Client: The target is a DUF7770 domain-containing protein from Eurotiomycetidae, possibly just one domain of it.

Target sequence: MSFNPVHFVPASEKASMLALPVRSILAVGHRQKADTNHWCLYLSTPQNTSVRIDCQPSYSVPSTVLPGGSKANVVISRLNCPVSMEAEKSFDLAVKPNLTAADVYNTIIEHNRHKYEFDSEGVGCRCWTSGQLDFLLQQQILTNASEVAAVKEGILKLWPAGTPLALDQGAYYQ

Starting minibinder, 67 residues: RLLSFEEALEKKFYRALYQVDDIEELKQYLKKLLEILKEEQPVTKEDLDIYEKQYKKYVKLFKEKKQ

Predicted structure:
């Protein structure tokens, strides 16, 4: 049985989720234990709803590149809110016109951006988020390079205080 | 190092507490996290008992946090 990193929440809404128009993409940092933030992406959808794309460690599926690490789960959730109230820091990024959630999802999958690994400490989501912003800008899904640069600088801080936080490294696998 | 079922569950549930704003979304998400873990490792009856205990704990913590 091969490993499938991608999961939709709820799975029954995968098709309807992917059909949604996306008005912007938010990069959002949340509180975490161990003096870090968990970062992920929210696709802003109509009526103050969103689709969250969250790359998180599986903790249980062994890495193949990073010693002692684990392969990621990419959890894609339909949310009744535009961003979590638990967000410590949020950046709103402009997107190309007529963007759908499917455009973002398919681009990520077609370029194997979901095949990612966390290190032995279970960190790497900030690296993944930062890398996706660069990638989505390169793919012309994101349209404003200055916005991407600002988010990448924000990811190098521990929120809410804004103190420096060195970027940890994840890896992509085949 | 890879985490045990209980350790992985705790980390995943803690993260959910700080990402989800609605109790019904939390319940759905916590159940999905179990389904994901079942695909990734063998799950014993003892593990399922731990899941039920942790599910109740985190639903309660969520409600208290929203007060």

What is the site like?

Consultant: It spans strands and loops. Target Y59, S60 and P62 meet the binder's opening loop, target H30 to K33, R52 and P57 meet helix 1, target F3, H7, V9 and V75 meet helix 2, and target E86 meets helix 3. All structures and binding effects here are computed, not measured.

Client: The starting design is our parent sequence. What do K12Y, R15A and E40N do?

Consultant: The calculation strongly disfavors this mutant. In helix 1, Y12 preserves the lysine's hydrogen bonds, but A15 cannot reach target H38. In helix 2, N40 still touches target F3 and V61 but lacks the glutamate's hydrogen bonds to target S60 and N73. Either loss could matter.

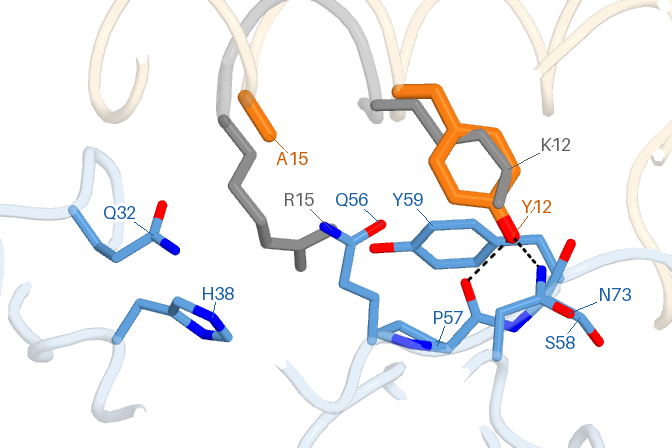
Binder K12Y and R15A near target H38, P57, Y59 and N73, with old side chains gray, new ones orange and target residues blue. Each close-up shows one of several predicted models, with close polar atoms joined by dashes; only those that persist from model to model count as bonds in the text.

Client: What about R1A in the opening loop, with L33F and E40F in helix 2?

Consultant: They are strongly disfavored, and no reliable binding geometry emerges. In the parent sequence, R1 bonds backbone to backbone with target G68, and L33 grazes target Q56. Phenylalanine cannot supply E40's side-chain hydrogen bonds, though that is only one possible cause.

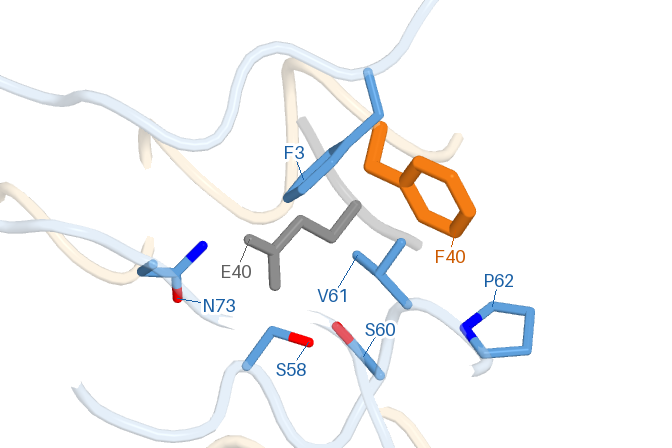
Binder E40F near target F3, S60, V61 and N73.

Client: And L2V, Q19N and Y29W?

Consultant: This mutant falls far behind in the calculation. V2 still lies against target S60 and P62. The shorter N19, in helix 1, loses target H30, D54 and S84. In helix 2, W29 retains target V9 and V75 but lacks tyrosine's hydrogen bond to target Q56, suggesting a role for the hydroxyl.

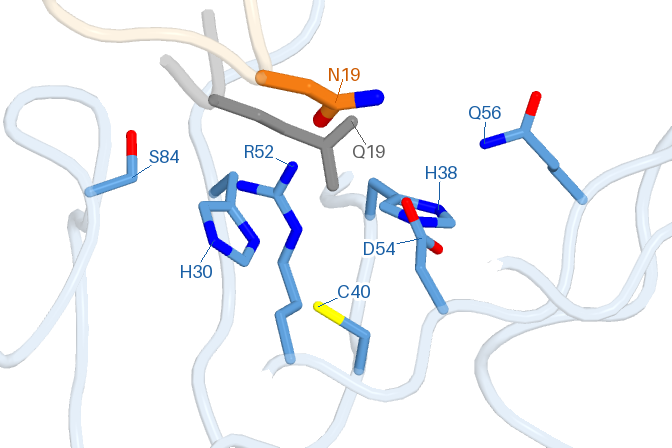
Binder Q19N near target H30, R52, D54 and S84.

Client: How do K12M, I36V and E39Q fare?

Consultant: The calculation strongly disfavors them and cannot place the binder with confidence. Methionine lacks the amine with which K12 can bond to target N73 and the P57 backbone. In helix 2, I36 rests against target H7 while E39 only brushes it. I suspect position 12, but nothing isolates it.

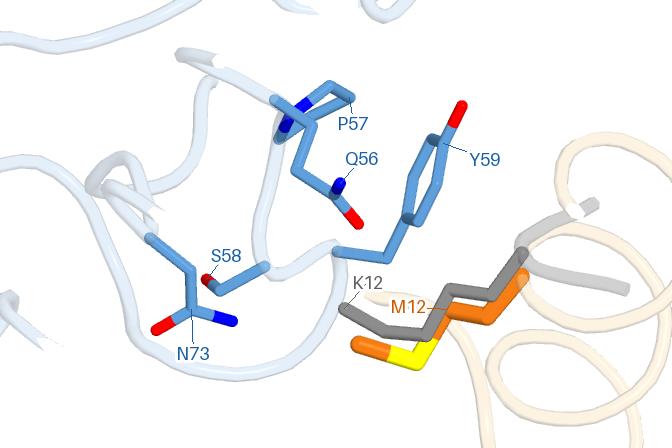
Binder K12M near target P57, Y59 and N73.

Client: Suppose we combine L2A, Y29W and Q41D, in the loop after helix 2?

Consultant: That is heavily disfavored. A2 keeps target S60 and P62, and D41 remains marginal beside target S60. W29 again lacks the bond to target Q56, while binder Y18 and Q19 lose target R31 and S84, respectively, so helix 1 may shift.

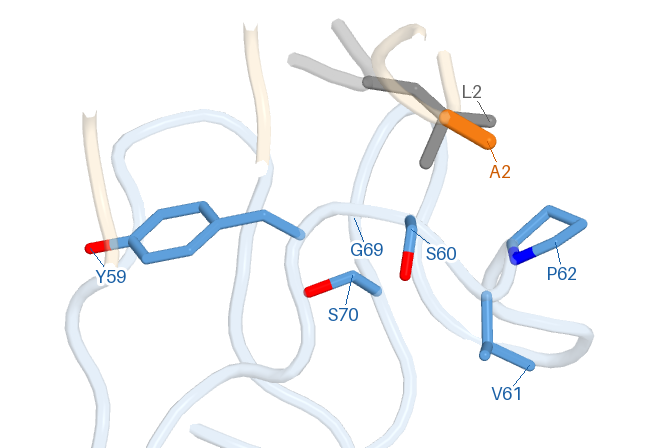
Binder L2A near target S60 and P62.

Client: What happens with L3Y, L37F and K66L?

Consultant: The calculation disfavors them, though less severely. Y3 stays against target Y59 but trades the backbone hydrogen bond there for a bond to the target S120 backbone. F37, in helix 2, gains contact with target S60, and L66, in helix 3, gives up a faint touch on target E86. The added aromatic bulk brings no net benefit in this combination.

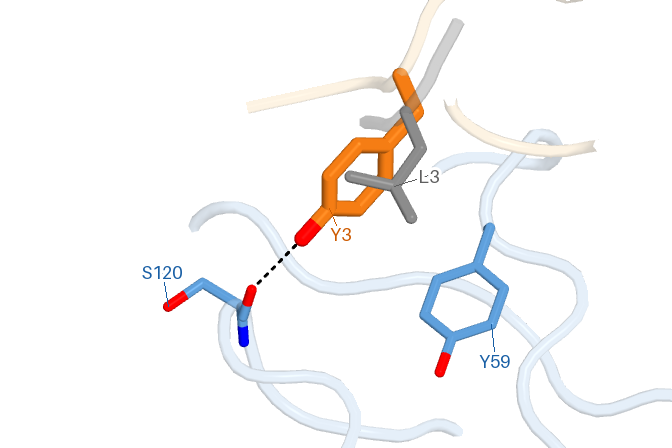
Binder L3Y with target Y59 and S120.

Client: Next, A8V in helix 1, with E40M and K65N?

Consultant: These are strongly disfavored. V8 settles against target Y59, and M40 contacts target F3, S58 and V61. However, E40's hydrogen bonds disappear, as does the salt bridge from K65 in helix 3 to target E86. Nonpolar contact seems a poor exchange for those polar links.

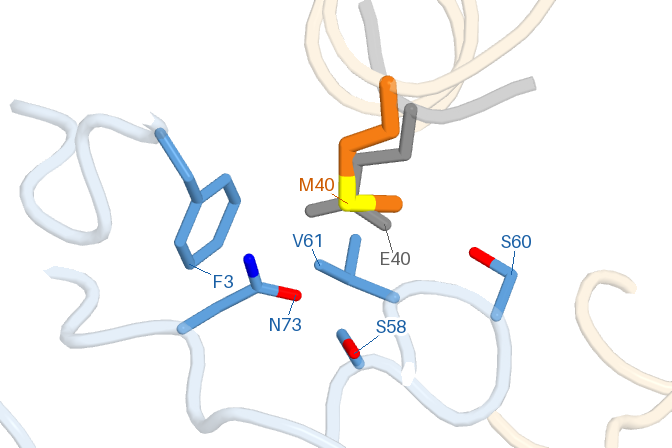
Binder E40M near target F3, S58, S60, V61 and N73.

Client: And E39K, E40L and K65R?

Consultant: The calculation disfavors them by a wide margin, with no trustworthy docked structure. Arginine could in principle still pair with target E86. K39 reverses a charge near target H7, and leucine cannot reproduce E40's bonds to target S60 and N73, which may be the larger problem.

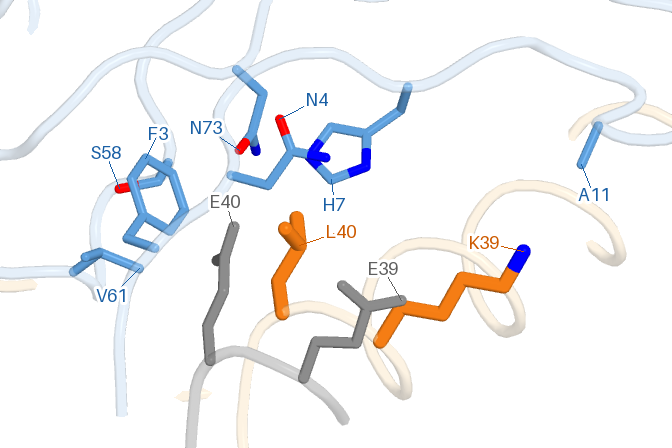
Binder E40L and E39K near target F3, H7, V61 and N73.

Client: What of L2F, R15Y and D21E, in the loop after helix 1?

Consultant: This mutant is strongly disfavored. Y15 spreads across target H38, Q56, P57 and Y59, and E21 adds target C81 to its S84 and M85 contacts. But F2 loses target S60, and binder R1, L3 and Q19 lose backbone hydrogen bonds. Larger side chains may prevent close backbone approach.

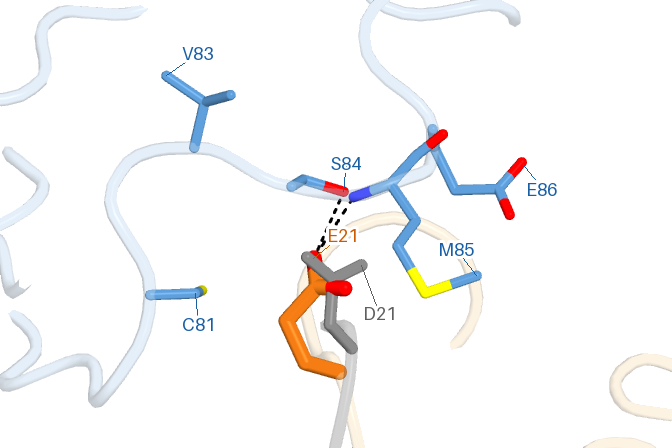
Binder D21E near target C81, S84, M85 and E86.

Client: How about Q19T, D21S and K66H?

Consultant: The calculation favors this mutant, which becomes the parent sequence. T19 gives up target H30 and D54 but keeps its backbone bonds to target R52 and S84 and nestles against R52. S21 makes only light contact, yet removes a negative charge near target E86, to which H66 now hydrogen-bonds. Binder V20 gains a backbone bond to target S84, and binder E25 a salt bridge with target R52. Reduced repulsion and a closer fit are plausible reasons, but the credit belongs to the set.

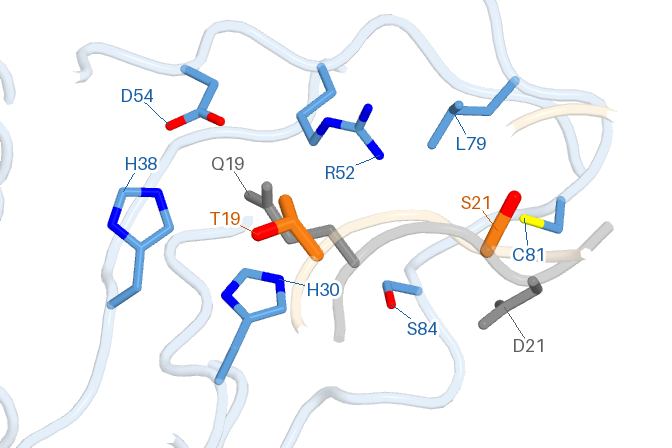
Binder Q19T and D21S near target H30, R52, D54 and S84.

Client: From there, what do T19Q, E25Y and Y29V do?

Consultant: They are sharply disfavored. Q19 regains target D54, but positions 19 and 20 lose their backbone bonds to target S84. In helix 2, Y25 keeps target L79 but forfeits the R52 salt bridge, and the small V29 reaches neither target Q56 nor V75.

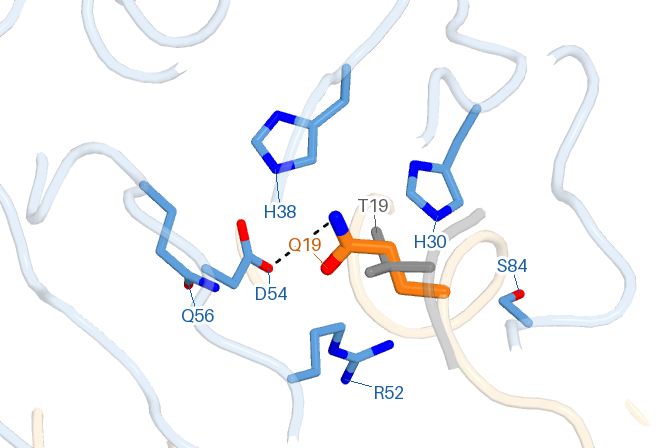
Binder T19Q near target R52, D54 and S84.

Client: And L3Y, Y29W and E40D?

Consultant: The calculation comes down strongly against them. Here Y3 does bond to the target Y59 backbone. W29 touches target V9, Q56 and V75 without a hydrogen bond, and D40 keeps target N73 but loses S60. Charge alone may not suffice at position 40 without glutamate's reach.

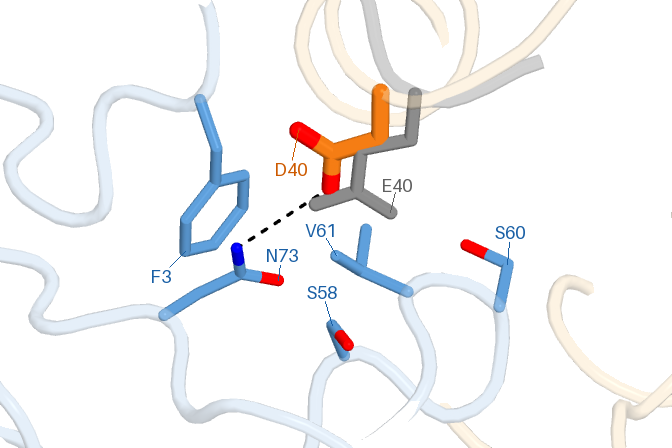
Binder E40D near target S60, V61 and N73.

Client: What about T19Q with Q28E and H66Y?

Consultant: This mutant is strongly disfavored. Y66 keeps the bond to target E86 and adds M85, but E28, in helix 2, leaves target V9 and P10. Perhaps a charge suits that nonpolar patch poorly. As in the previous T19Q mutant, positions 19 and 20 lose their backbone bonds to target S84.

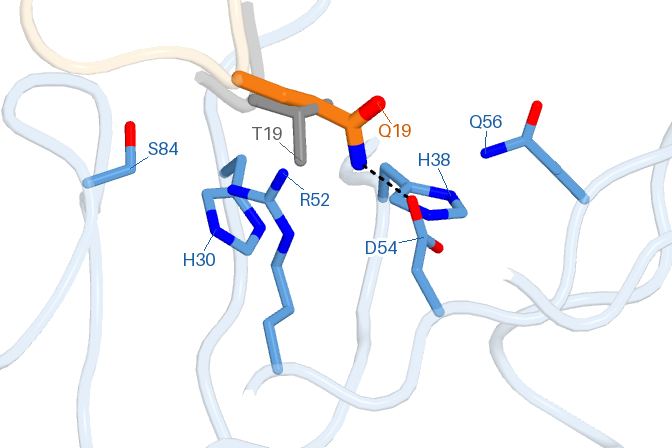
Binder T19Q near target H30, R52, D54 and S84.

Client: How do L17E in helix 1, E25A and Y29F compare?

Consultant: They are strongly disfavored, and the binder's placement is uncertain. E17 would put an acid near target E86, A25 cannot form the salt bridge to target R52, and F29 lacks the hydroxyl for target Q56. Any of these might contribute.

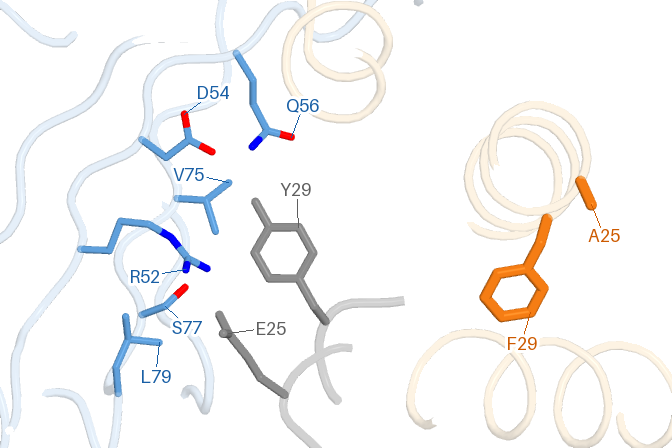
Binder Y29F and E25A, overlaid on the parent sequence's pose, near target R52, Q56, V75 and L79.

Client: And R15Q, V20Y and E25D?

Consultant: These are favored by the calculation and carry forward into the parent sequence. Q15 exchanges target H38 and P57 for hydrogen bonds to target Q32 and the R31 backbone. Y20, in the loop, gives up the target S84 backbone bond but lies against target R52 and L79, hydrogen-bonding to R52. D25 trades the salt bridge for bonds to target N80. The tyrosine may take over R52 as the shorter acid finds a new partner, though their contributions cannot be separated.

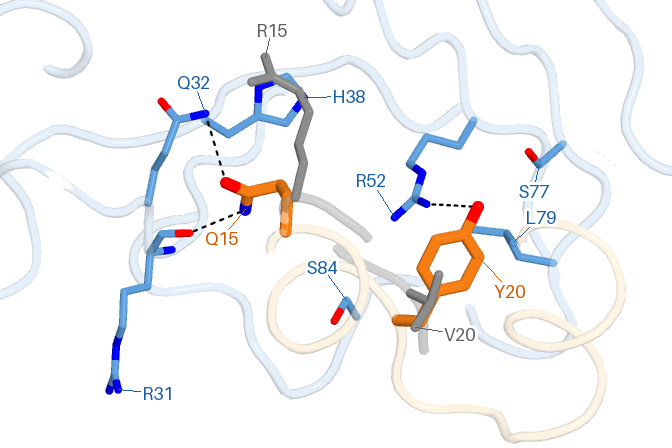
Binder R15Q and V20Y near target R31, Q32, R52 and L79.

Client: What follows from L3V, K11L in helix 1, and Y29N?

Consultant: The calculation strongly disfavors them and finds no dependable arrangement. L3 and K11 flank target Y59 in the parent sequence, so their replacements may disturb that fit. Asparagine is probably too short to span target Q56 and V75 as Y29 does.

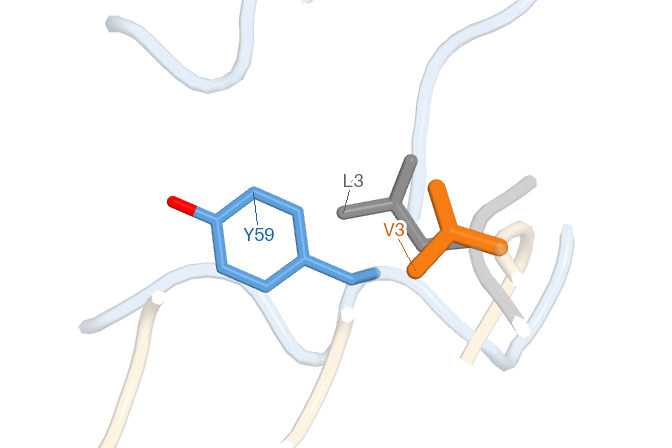
Binder L3V, overlaid on the parent sequence's pose, beside target Y59.

Client: What about K12L, L17P and K65A?

Consultant: This mutant is heavily disfavored. L12 retains only target Y59, losing the bonds to target Q56, N73 and the P57 backbone. A65 drops the salt bridge to target E86. P17 remains peripheral, but proline may distort helix 1.

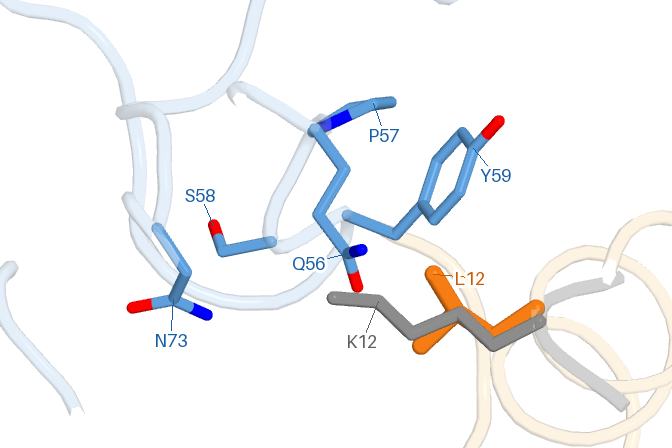
Binder K12L near target Q56, P57, Y59 and N73.

Client: And L2I, L3M and Q15V?

Consultant: The calculation disfavors these, though not drastically. I2 and M3 preserve the leucines' contacts. V15 loses the hydrogen bonds to target R31 and Q32, while binder A8 and Y18 lose target Y59 and R31, respectively. The missing amide is the likeliest explanation.

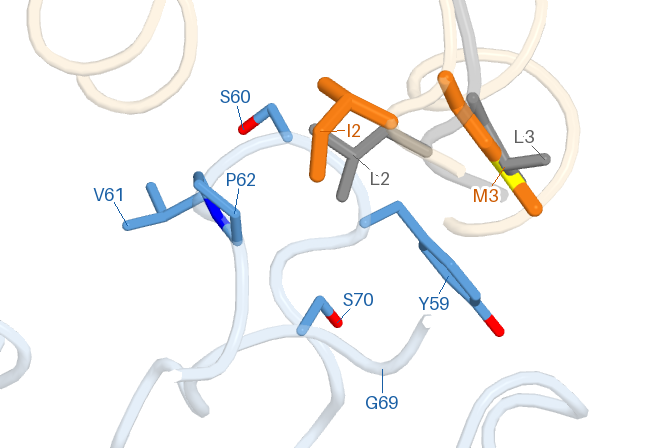
Binder L2I and L3M near target Y59, S60 and P62.

Client: Which design is best overall?

Consultant: The one carrying the substitutions R15Q, Q19T, V20Y, D21S, E25D and K66H. The calculation strongly favors it over the start, and its predicted interface is confident.

Final sequence: RLLSFEEALEKKFYQALYTYSDIEDLKQYLKKLLEILKEEQPVTKEDLDIYEKQYKKYVKLFKEKHQ

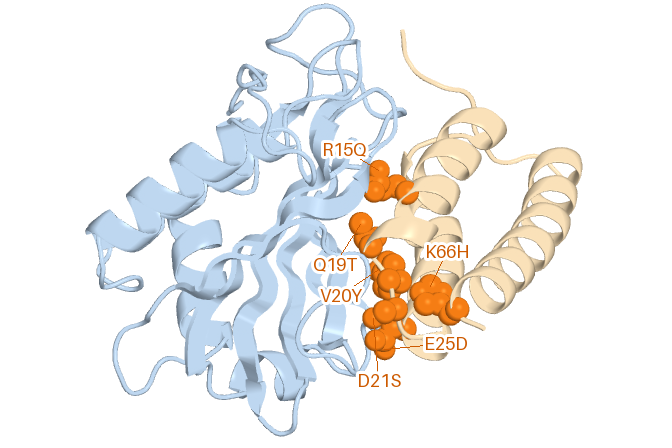
The whole final complex, with the target pale blue, the binder pale orange and side chains that differ from the start as orange spheres.

Client: So what does this target want from a binder?

Consultant: Substitutions come in groups, so individual preferences are inferences. The predictions favor keeping binder K12 for target Q56, P57 and N73, binder Y29 for target Q56 and V75, and binder E40 for target S60 and N73. Each combines reach with hydrogen bonding. They also favor leucines at binder positions 2 and 3, against target Y59, S60 and P62, with binder Q28, K32 and I36 covering target H7, V9 and P10.

Around the end of helix 1, they favor an amide at 15 for target R31 and Q32, compact polar residues at 19 and 21 beside target S84, tyrosine at 20 for target R52 and L79, and a short acid at 25 for target N80. Target E86 appears to suit binder K65 and H66.

The predictions argue against acids near target E86, proline in helix 1, and giving up the hydrogen bonds at binder positions 12, 15, 29 or 40 for nonpolar contact.